The target is a nucleotidyltransferase family protein from Desulfovibrionaceae, and the sequence used here may be a single domain of it. The binder is a nanobody of 123 residues. Both chains are numbered sequentially from their first residue as shown, not by an antibody numbering scheme.

Target sequence: MKPSVRLKTHRVEVERILRKYPMISNVRVFGSVSRNEDMEGSDLDLYVDAAPGTTLFHLGGLREELAALLGVSIDIVTSGTNLHGIMKANLEHDMRPL

Starting nanobody sequence: QVQLVETGGGLVQAGGSLRLSCVASGGTISDYDVGWFRQAPGKERDFVAGIISIDGSTYYQDSVKGRFTISRDNAKNTVYLQMNSLKPEDTAVYYCKAFGLDYDRGGRLTSVWGRGTLVTVSS

Modelled complex:
Amino acid sequence: MKPSVRLKTHRVEVERILRKYPMISNVRVFGSVSRNEDMEGSDLDLYVDAAPGTTLFHLGGLREELAALLGVSIDIVTSGTNLHGIMKANLEHDMRPL
Amino acid sequence: QVQLVETGGGLVQAGGSLRLSCVASGGTISDYDVGWFRQAPGKERDFVAGIISIDGSTYYQDSVKGRFTISRDNAKNTVYLQMNSLKPEDTAVYYCKAFGLDYDRGGRLTSVWGRGTLVTVSS
Repeated sequence: MKPSVRLKTHRVEVERILRKYPMISNVRVFGSVSRNEDMEGSDLDLYVDAAPGTTLFHLGGLREELAALLGVSIDIVTSGTNLHGIMKANLEHDMRPL
Repeated sequence: QVQLVETGGGLVQAGGSLRLSCVASGGTISDYDVGWFRQAPGKERDFVAGIISIDGSTYYQDSVKGRFTISRDNAKNTVYLQMNSLKPEDTAVYYCKAFGLDYDRGGRLTSVWGRGTLVTVSS
């Protein structure tokens, strides 16, 4: 199954996992899932806000739990990542609420 | 991509000490949040200690607090785990793991494991 279907199917459990990481918020999809172009084997790309003091261990834990639940590769990018120009504009255009 | 090699494992008597080293190559260790994890026979891999790239803050599993110290030497590109007052239940394969951001791919979270070093604590 493609990531968009897996995400819809497991929505309740995804939200339960997110509640375990209160320092991580505003979780959005981008990339092929957000454009309705995902296929079986596509990554699930997530863009998140991280509160001050959030570590890469927190982000790694979230990624591992979601990957295990959904059976897909998860990529995470935080809003603190320094993106420039067209790349930033394209990301902000493509983003969709989880 | 960064590679990690653990050294310093071995056989030690209960109450003894060891220092593990996690040496990085192909990247700068201070750019990473680095953790030590351990896997005892028949158990899952558990967190032991971590050190944060941005400010050097440290975190420890409760069972090792006051006995283990994680530290970083940027000049040697190395993260250490000083293990004091060792107990038989500390026997495990110890792994280091580095978490970083891959700026060539838009700042995506990456991680890499070392290959592990065995620590055996005898009574």

All structures and all effects on binding described below are outputs of prediction models; none has been measured in a laboratory.

In its modelled pose, the starting nanobody reaches the target mainly through its third loop, CDR3. Leu109 of the binder sits against target residues Leu56, Leu59 and Arg63, its backbone hydrogen-bonds to Arg63, and it pairs backbone to backbone with target Ile76. Beside it, binder Arg108 forms salt bridges with target Asp45 and Asp75, and binder Lys97 forms one with target Glu64. Binder Phe99 and Leu101 lie on the greasy patch around target Leu56, which Phe99 extends to Phe57 and Gly60. Binder Ser111 hydrogen-bonds to Arg63, and Tyr103 rests on Thr81. Elsewhere, framework residues Phe37 and Phe47 and the CDR2 residue Ile52 gather around target Phe57, while the side chain of Asp33 in CDR1 hydrogen-bonds to the backbone of Leu56. This is the first working design.

The first trial combines Val34Ile in CDR1 with Phe99Asn in CDR3. Binding strength for the Val34Ile, Phe99Asn variant seems lower than for the working design, according to the prediction, so the working design stays as it is. Before the change, binder Val34 only grazes target Phe57, whereas Phe99 lies across Leu56, Phe57 and Gly60. Afterwards the model offers no pose it trusts, so the new contacts cannot be read. The two mutations arrive together, and nothing here separates their effects.

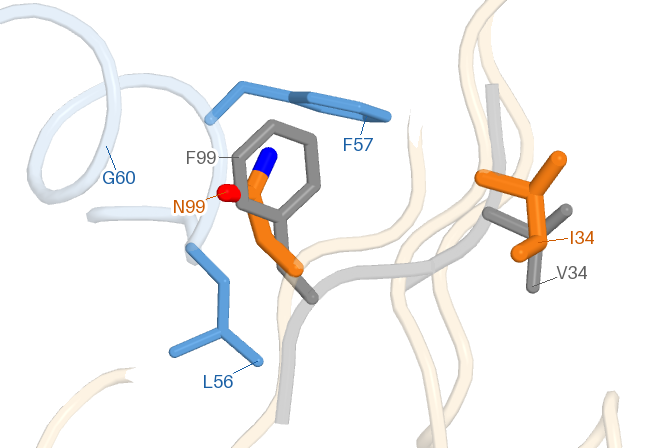
Val34Ile and Phe99Asn on the nanobody, with the old side chains in gray, the new ones in orange, and target residues Leu56, Phe57 and Gly60 in blue. In every panel, a dashed line is a polar contact in that particular model; only those that persist from model to model count as bonds in the text.

The second trial places a long, charged side chain in CDR1. Gly35Lys, compared with the working design, is predicted to reduce affinity for the target by a large margin, and it is not kept. Binder Gly35 has no side chain and makes only slight contact with target Phe57; with lysine there, the binder is no longer placed reliably. A plausible reason is that a bulky, charged group suits poorly a spot beside an aromatic target residue.

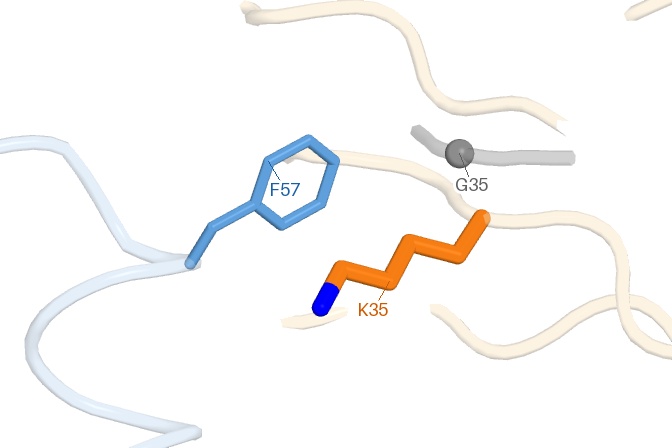
Gly35Lys on the nanobody, shown with target residue Phe57.

The third trial pairs Val34Lys in CDR1 with Gly100Arg in CDR3. Scored against the working design, this variant earns a verdict of beneficial, with better predicted binding, and both mutations are carried forward. Neither new side chain gains much directly: binder Lys34 still has only a light touch on target Phe57, and Arg100 only a light touch on Leu56. The pose itself moves. Binder Ile54 now rests on target Gly85 and Met87, and binder Asp55 hydrogen-bonds to His84, while Asp33 gives up its bond to the backbone of Leu56. The added CDR2 contacts may account for the gain, but the pair cannot be divided into separate contributions.

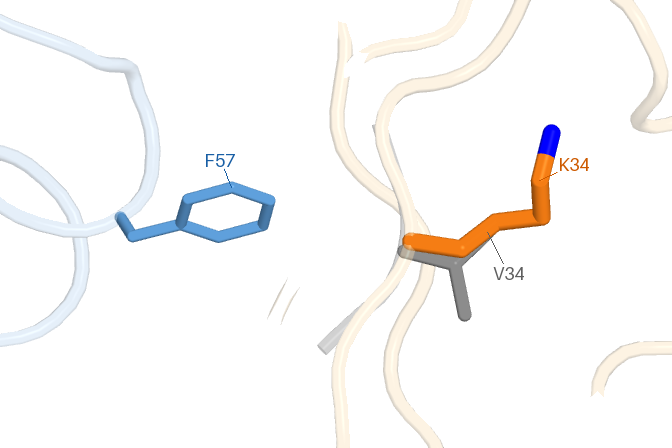
Val34Lys on the nanobody, with the old binder laid onto the new pose and target residue Phe57 drawn.

The fourth trial is Arg108Gln in CDR3. The verdict on Arg108Gln is strongly reduced binding, as predicted, and arginine stays. In the working design, binder Arg108 forms a salt bridge with target Asp75 and lies along Asp75 and Val77. With glutamine the modelled placement becomes unreliable. Glutamine is polar but uncharged, so the likely cost is the loss of a positive charge facing an acidic part of the target.

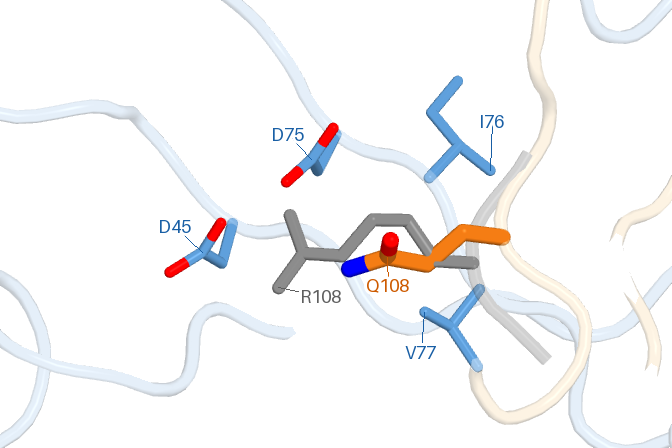
Arg108Gln on the nanobody, with target residues Asp45, Asp75, Ile76 and Val77.

The fifth trial returns to position 99 with Phe99Arg. Phe99Arg versus the working design: far weaker, by prediction, and the mutation is dropped. Binder Phe99 here covers target Leu56 and Phe57, and the arginine variant yields no dependable pose. A positive charge may simply be unwelcome beside these two hydrophobic target residues.

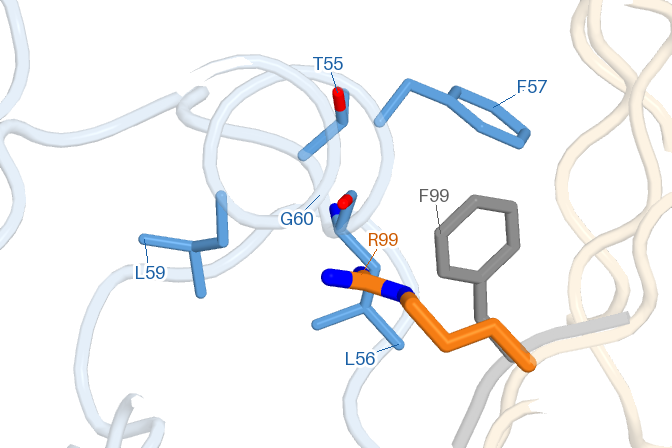
Phe99Arg on the nanobody, laid onto the earlier design's pose, with target residues Thr55, Leu56, Phe57, Leu59 and Gly60.

The sixth trial is Leu109Val, a modest trim of a hydrophobic side chain. The Leu109Val variant's predicted binding to the target falls far below that of the working design, which is retained. Binder Leu109 touches target Leu56, Leu59 and Arg63, and its backbone bonds to Arg63 and Ile76. After the change the model cannot settle the complex. Valine is smaller than leucine, so it may fill this site less completely.

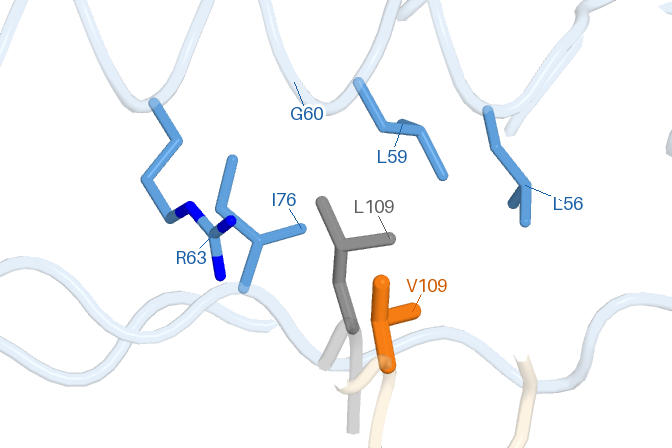
Leu109Val on the nanobody, laid onto the earlier design's pose, with target residues Leu56, Leu59, Gly60, Arg63 and Ile76.

The seventh trial tests the same position with Leu109Met. Binding strength for the Leu109Met variant seems far lower than for the working design, again as a prediction, and leucine remains. The contacts at stake are the same: target Leu56, Leu59 and Arg63 through the side chain, Arg63 and Ile76 through the backbone. Once more the predicted pose loses its certainty. Methionine is hydrophobic too, so greasiness alone does not appear to be enough; the particular shape of leucine may matter.

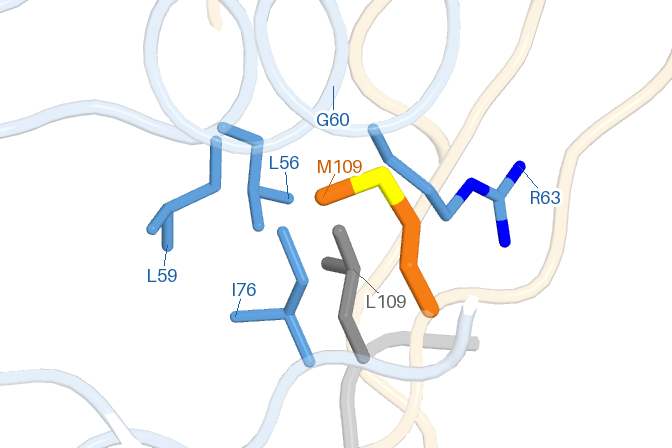
Leu109Met on the nanobody, with target residues Leu56, Leu59, Gly60, Arg63 and Ile76.

The eighth trial fills a glycine in CDR2. Gly50Leu, compared with the working design, is predicted to reduce affinity for the target heavily, and it is rejected. Binder Gly50 sits at the edge of target Phe57 with minimal contact, and the leucine variant has no trustworthy pose. Leucine is hydrophobic, as Phe57 is, so the difficulty is more likely its added bulk than its polarity.

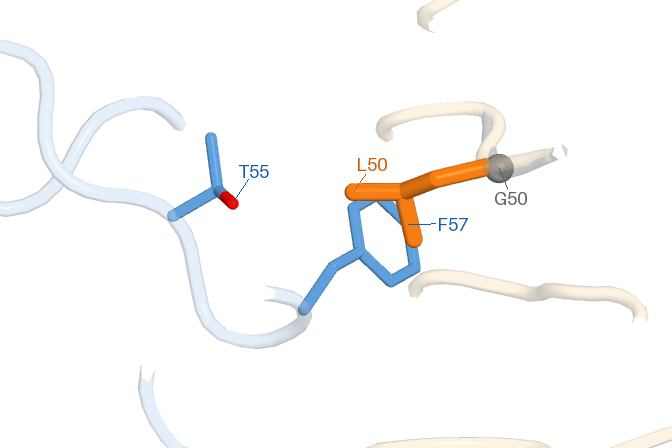
Gly50Leu on the nanobody, laid onto the earlier design's pose, with target residues Thr55 and Phe57.

The ninth trial is Thr110Ile in CDR3. Scored against the working design, the Thr110Ile variant receives a beneficial verdict, its predicted binding being better, and isoleucine joins the working design. Binder Thr110 makes only marginal contact with target Arg63, and Ile110 makes no lasting contact with the target at all. The contacts therefore do not explain the gain.

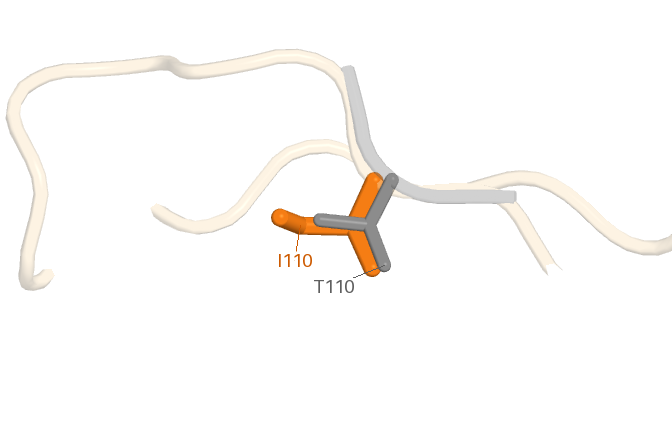
Thr110Ile on the nanobody, where no target residue is close enough to be drawn.

The tenth trial joins Gly50Ser in CDR2 to Arg100Phe in CDR3, the latter replacing the arginine introduced in the third trial. The verdict on Gly50Ser, Arg100Phe is much reduced binding in the prediction, and neither mutation is kept. Binder Ser50 now rests on target Phe57, and Phe100 touches Leu56 as lightly as Arg100 did. The pose shifts, however. Asp33 regains its hydrogen bond to the backbone of Leu56 and Phe37 reaches Phe57, but Phe47 and Ile52 let go of Phe57 and Tyr59 leaves Thr55. The lost CDR2 and framework contacts probably contribute to the drop, though which mutation causes the shift remains unknown.

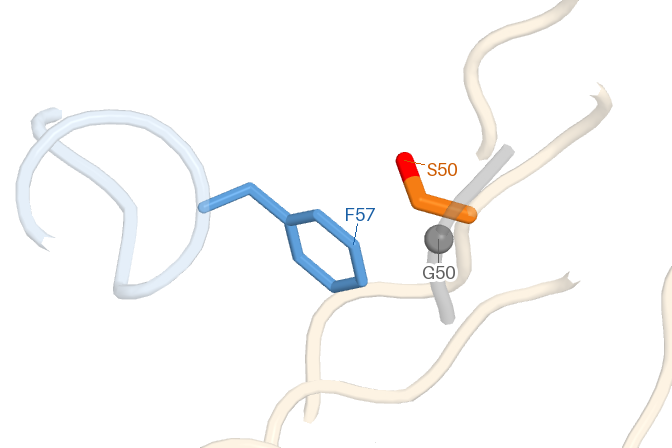
Gly50Ser on the nanobody, with target residue Phe57.

The eleventh trial is Lys97Arg in CDR3, a swap of one positive charge for another. Lys97Arg versus the working design: equivalent, as far as the prediction can tell, and lysine stays. Both side chains form a salt bridge with target Glu64, and both sit near the like-charged Arg63. Arginine adds some contact along Glu64, and binder Phe99 also touches Gly60. The preserved charge offers a simple reason for the unchanged result.

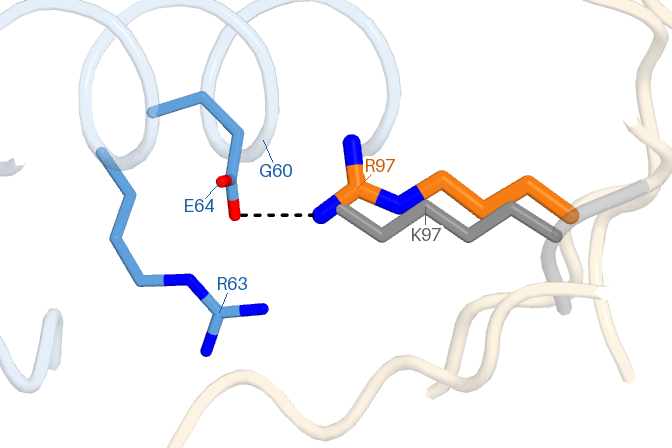
Lys97Arg on the nanobody, with target residues Gly60, Arg63 and Glu64.

The twelfth trial changes two neighbors in CDR2, Ile54Met and Asp55Ser. The predicted binding of this variant underperforms the working design by a wide margin, and both original residues stay. Binder Ile54 had rested on target Gly85 and Met87, and Asp55 had hydrogen-bonded to His84; Met54 and Ser55 hold no steady contact with the target. In CDR3, Leu101 also leaves Thr78, and Gly107 loses its backbone pairing with that residue. Losing the CDR2 anchor is the likeliest cause, but the two mutations cannot be told apart.

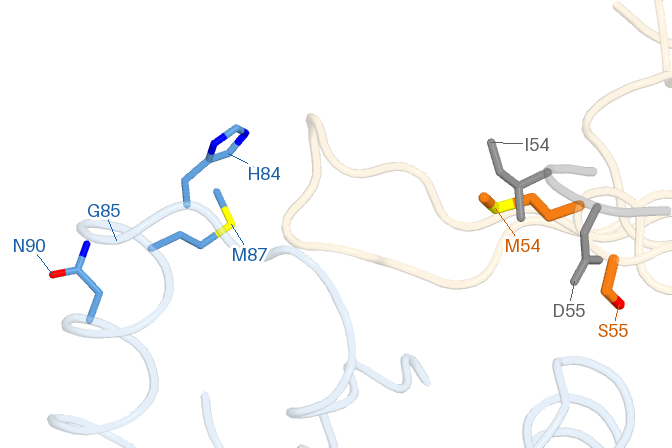
Ile54Met and Asp55Ser on the nanobody, with target residues His84, Gly85, Met87 and Asn90.

The thirteenth trial is Leu101Arg in CDR3. Binding strength for the Leu101Arg variant seems far lower than for the working design, by prediction, and leucine is retained. Binder Leu101 nestles among target Leu56, Thr78 and Ile86, and the arginine variant leaves the model without a firm placement. A charged side chain is probably a poor match for this largely hydrophobic setting.

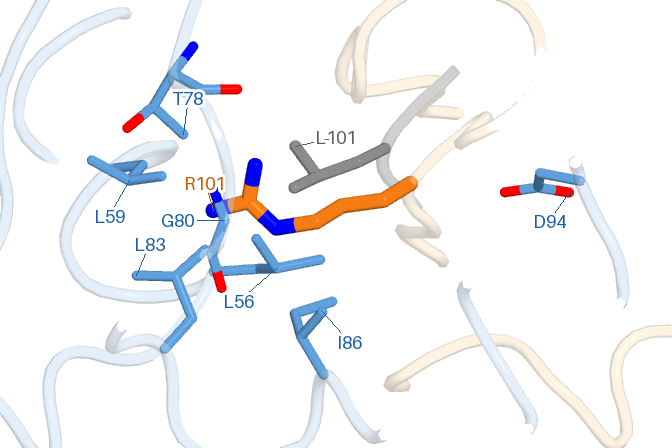
Leu101Arg on the nanobody, laid onto the earlier design's pose, with target residues Leu56, Leu59, Thr78, Gly80, Leu83, Ile86 and Asp94.

The fourteenth trial is Phe99Gly. Phe99Gly, compared with the working design, is predicted to reduce affinity for the target severely, and it is set aside. The side chain that covered target Leu56 and Phe57 is gone, and so is any reliable pose. Glycine has no side chain to offer these residues, which may be reason enough.

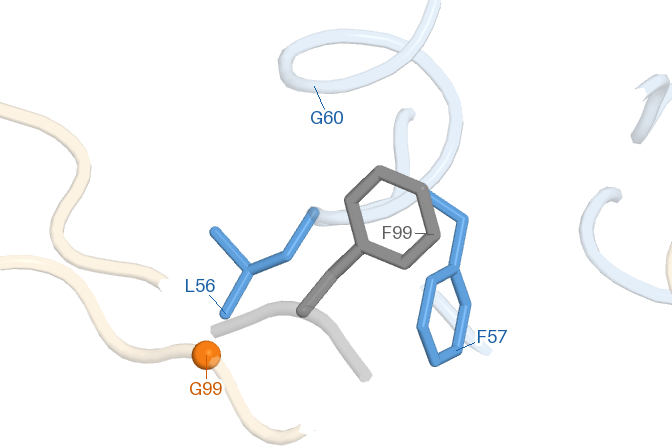
Phe99Gly on the nanobody, with target residues Leu56, Phe57 and Gly60.

The fifteenth trial puts an acidic residue at the same place, Phe99Asp. Scored against the working design, the Phe99Asp variant is judged beneficial, with better predicted binding, and aspartate is carried forward. Binder Asp99 keeps its contact with target Leu56 but gives up Phe57. The salt bridge to target Glu64 changes hands, from binder Lys97 to framework residue Arg45. Negative charge is what distinguishes aspartate from the arginine, glycine and asparagine tried here, so it may be what helps, yet Asp99 itself has no charged partner on the target and the contacts leave the gain only partly explained.

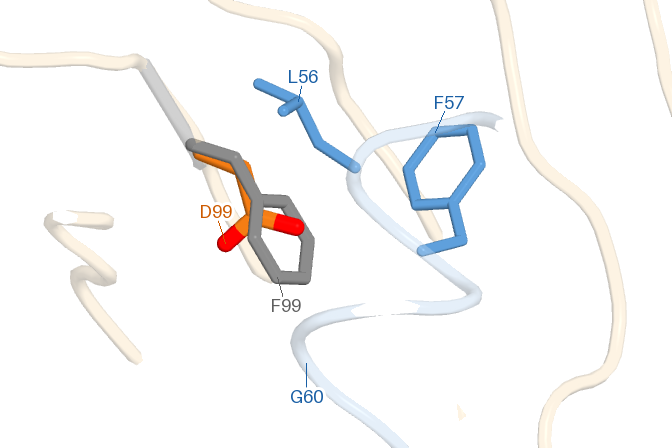
Phe99Asp on the nanobody, with target residues Leu56, Phe57 and Gly60.

The sixteenth trial repeats Leu109Val, now in the updated background. The verdict on Leu109Val is again strongly reduced binding, as predicted, and leucine stays. This time a pose can be read. Of the target contacts made by Leu109, Val109 keeps only Leu59; the contacts with Leu56 and Arg63 and the backbone bonds to Arg63 and Ile76 are gone. The binder shifts, Arg45 releases Glu64, Ile52 leaves Phe57 and Ile54 leaves Gly85. New contacts, including a salt bridge from binder Glu44 to target Lys20, do not make up the difference. The smaller side chain again seems unable to hold this site.

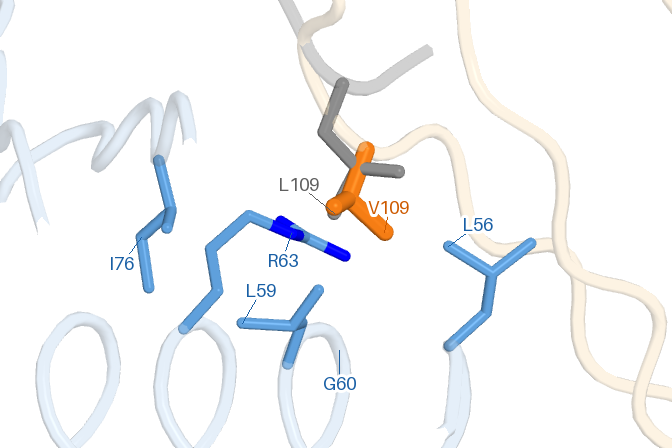
Leu109Val on the updated nanobody, with target residues Leu56, Leu59, Gly60, Arg63 and Ile76.

The seventeenth trial is Arg108Tyr. Arg108Tyr versus the working design: much weaker, in the prediction, and arginine is kept. Binder Tyr108 still lies against target Asp75 and Val77, but the salt bridges to Asp45 and Asp75 disappear. The pose moves, Arg45 lets go of Glu64, and the CDR2 contacts with Gly85 and His84 are lost, although Lys97 and Trp113 both take up Glu64. Since contact with Asp75 and Val77 survives, the missing positive charge is the more likely problem, in keeping with the glutamine result.

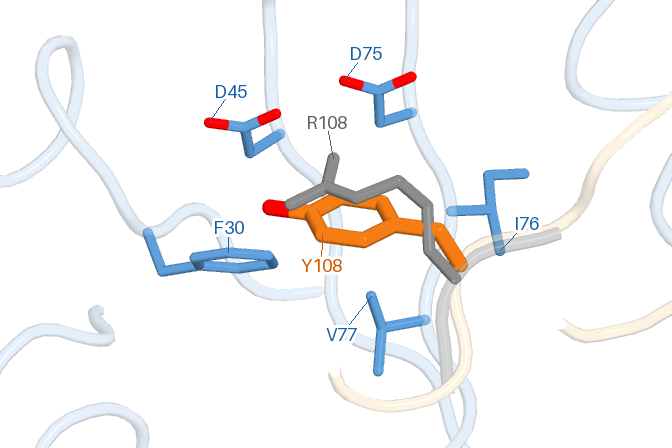
Arg108Tyr on the nanobody, with target residues Phe30, Asp45, Asp75, Ile76 and Val77.

The best design overall is therefore the one reached with Phe99Asp. It carries Val34Lys, Phe99Asp, Gly100Arg and Thr110Ile, and it is predicted to bind far better than the starting nanobody, in a pose the model holds with confidence.

Final nanobody sequence: QVQLVETGGGLVQAGGSLRLSCVASGGTISDYDKGWFRQAPGKERDFVAGIISIDGSTYYQDSVKGRFTISRDNAKNTVYLQMNSLKPEDTAVYYCKADRLDYDRGGRLISVWGRGTLVTVSS

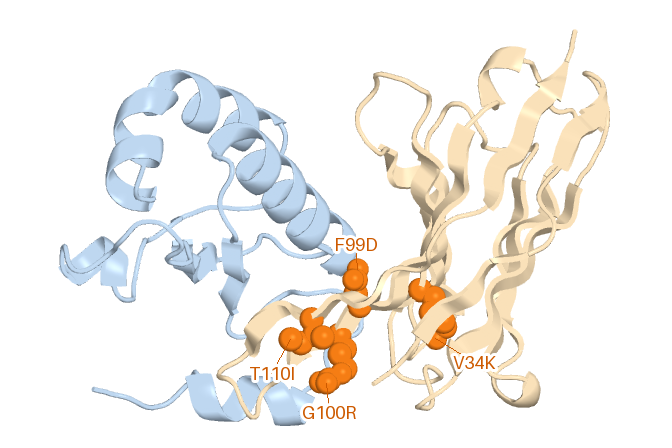
The whole final complex, with the target in pale blue, the nanobody in pale orange, and the side chains that differ from the start as orange spheres.

Taken together, the predictions favor a binder that meets this target with a few well-matched side chains in CDR3, supported by CDR2. Position 109 calls for leucine against target Leu56, Leu59 and Arg63; valine fails twice and methionine once. Position 108 calls for a positive charge facing target Asp45 and Asp75, since neither glutamine nor tyrosine substitutes for arginine. Position 101 favors a hydrophobic residue among Leu56, Thr78 and Ile86, and arginine is to be avoided there. At position 97, lysine and arginine serve equally well near target Glu64.

Position 99 is less intuitive. Aspartate is predicted to improve on phenylalanine, while arginine and glycine do badly; asparagine also loses, but only in company with Val34Ile. In CDR2, the predictions favor keeping Ile54 and Asp55 together near target Gly85 and His84, with their separate shares unresolved. Close to target Phe57, Gly35 is best not replaced by lysine, nor Gly50 by leucine; serine at position 50 remains uncertain because it was tried only alongside Arg100Phe. Lys34 and Arg100 are favored as a pair, and Ile110 is favored for reasons the contacts do not reveal.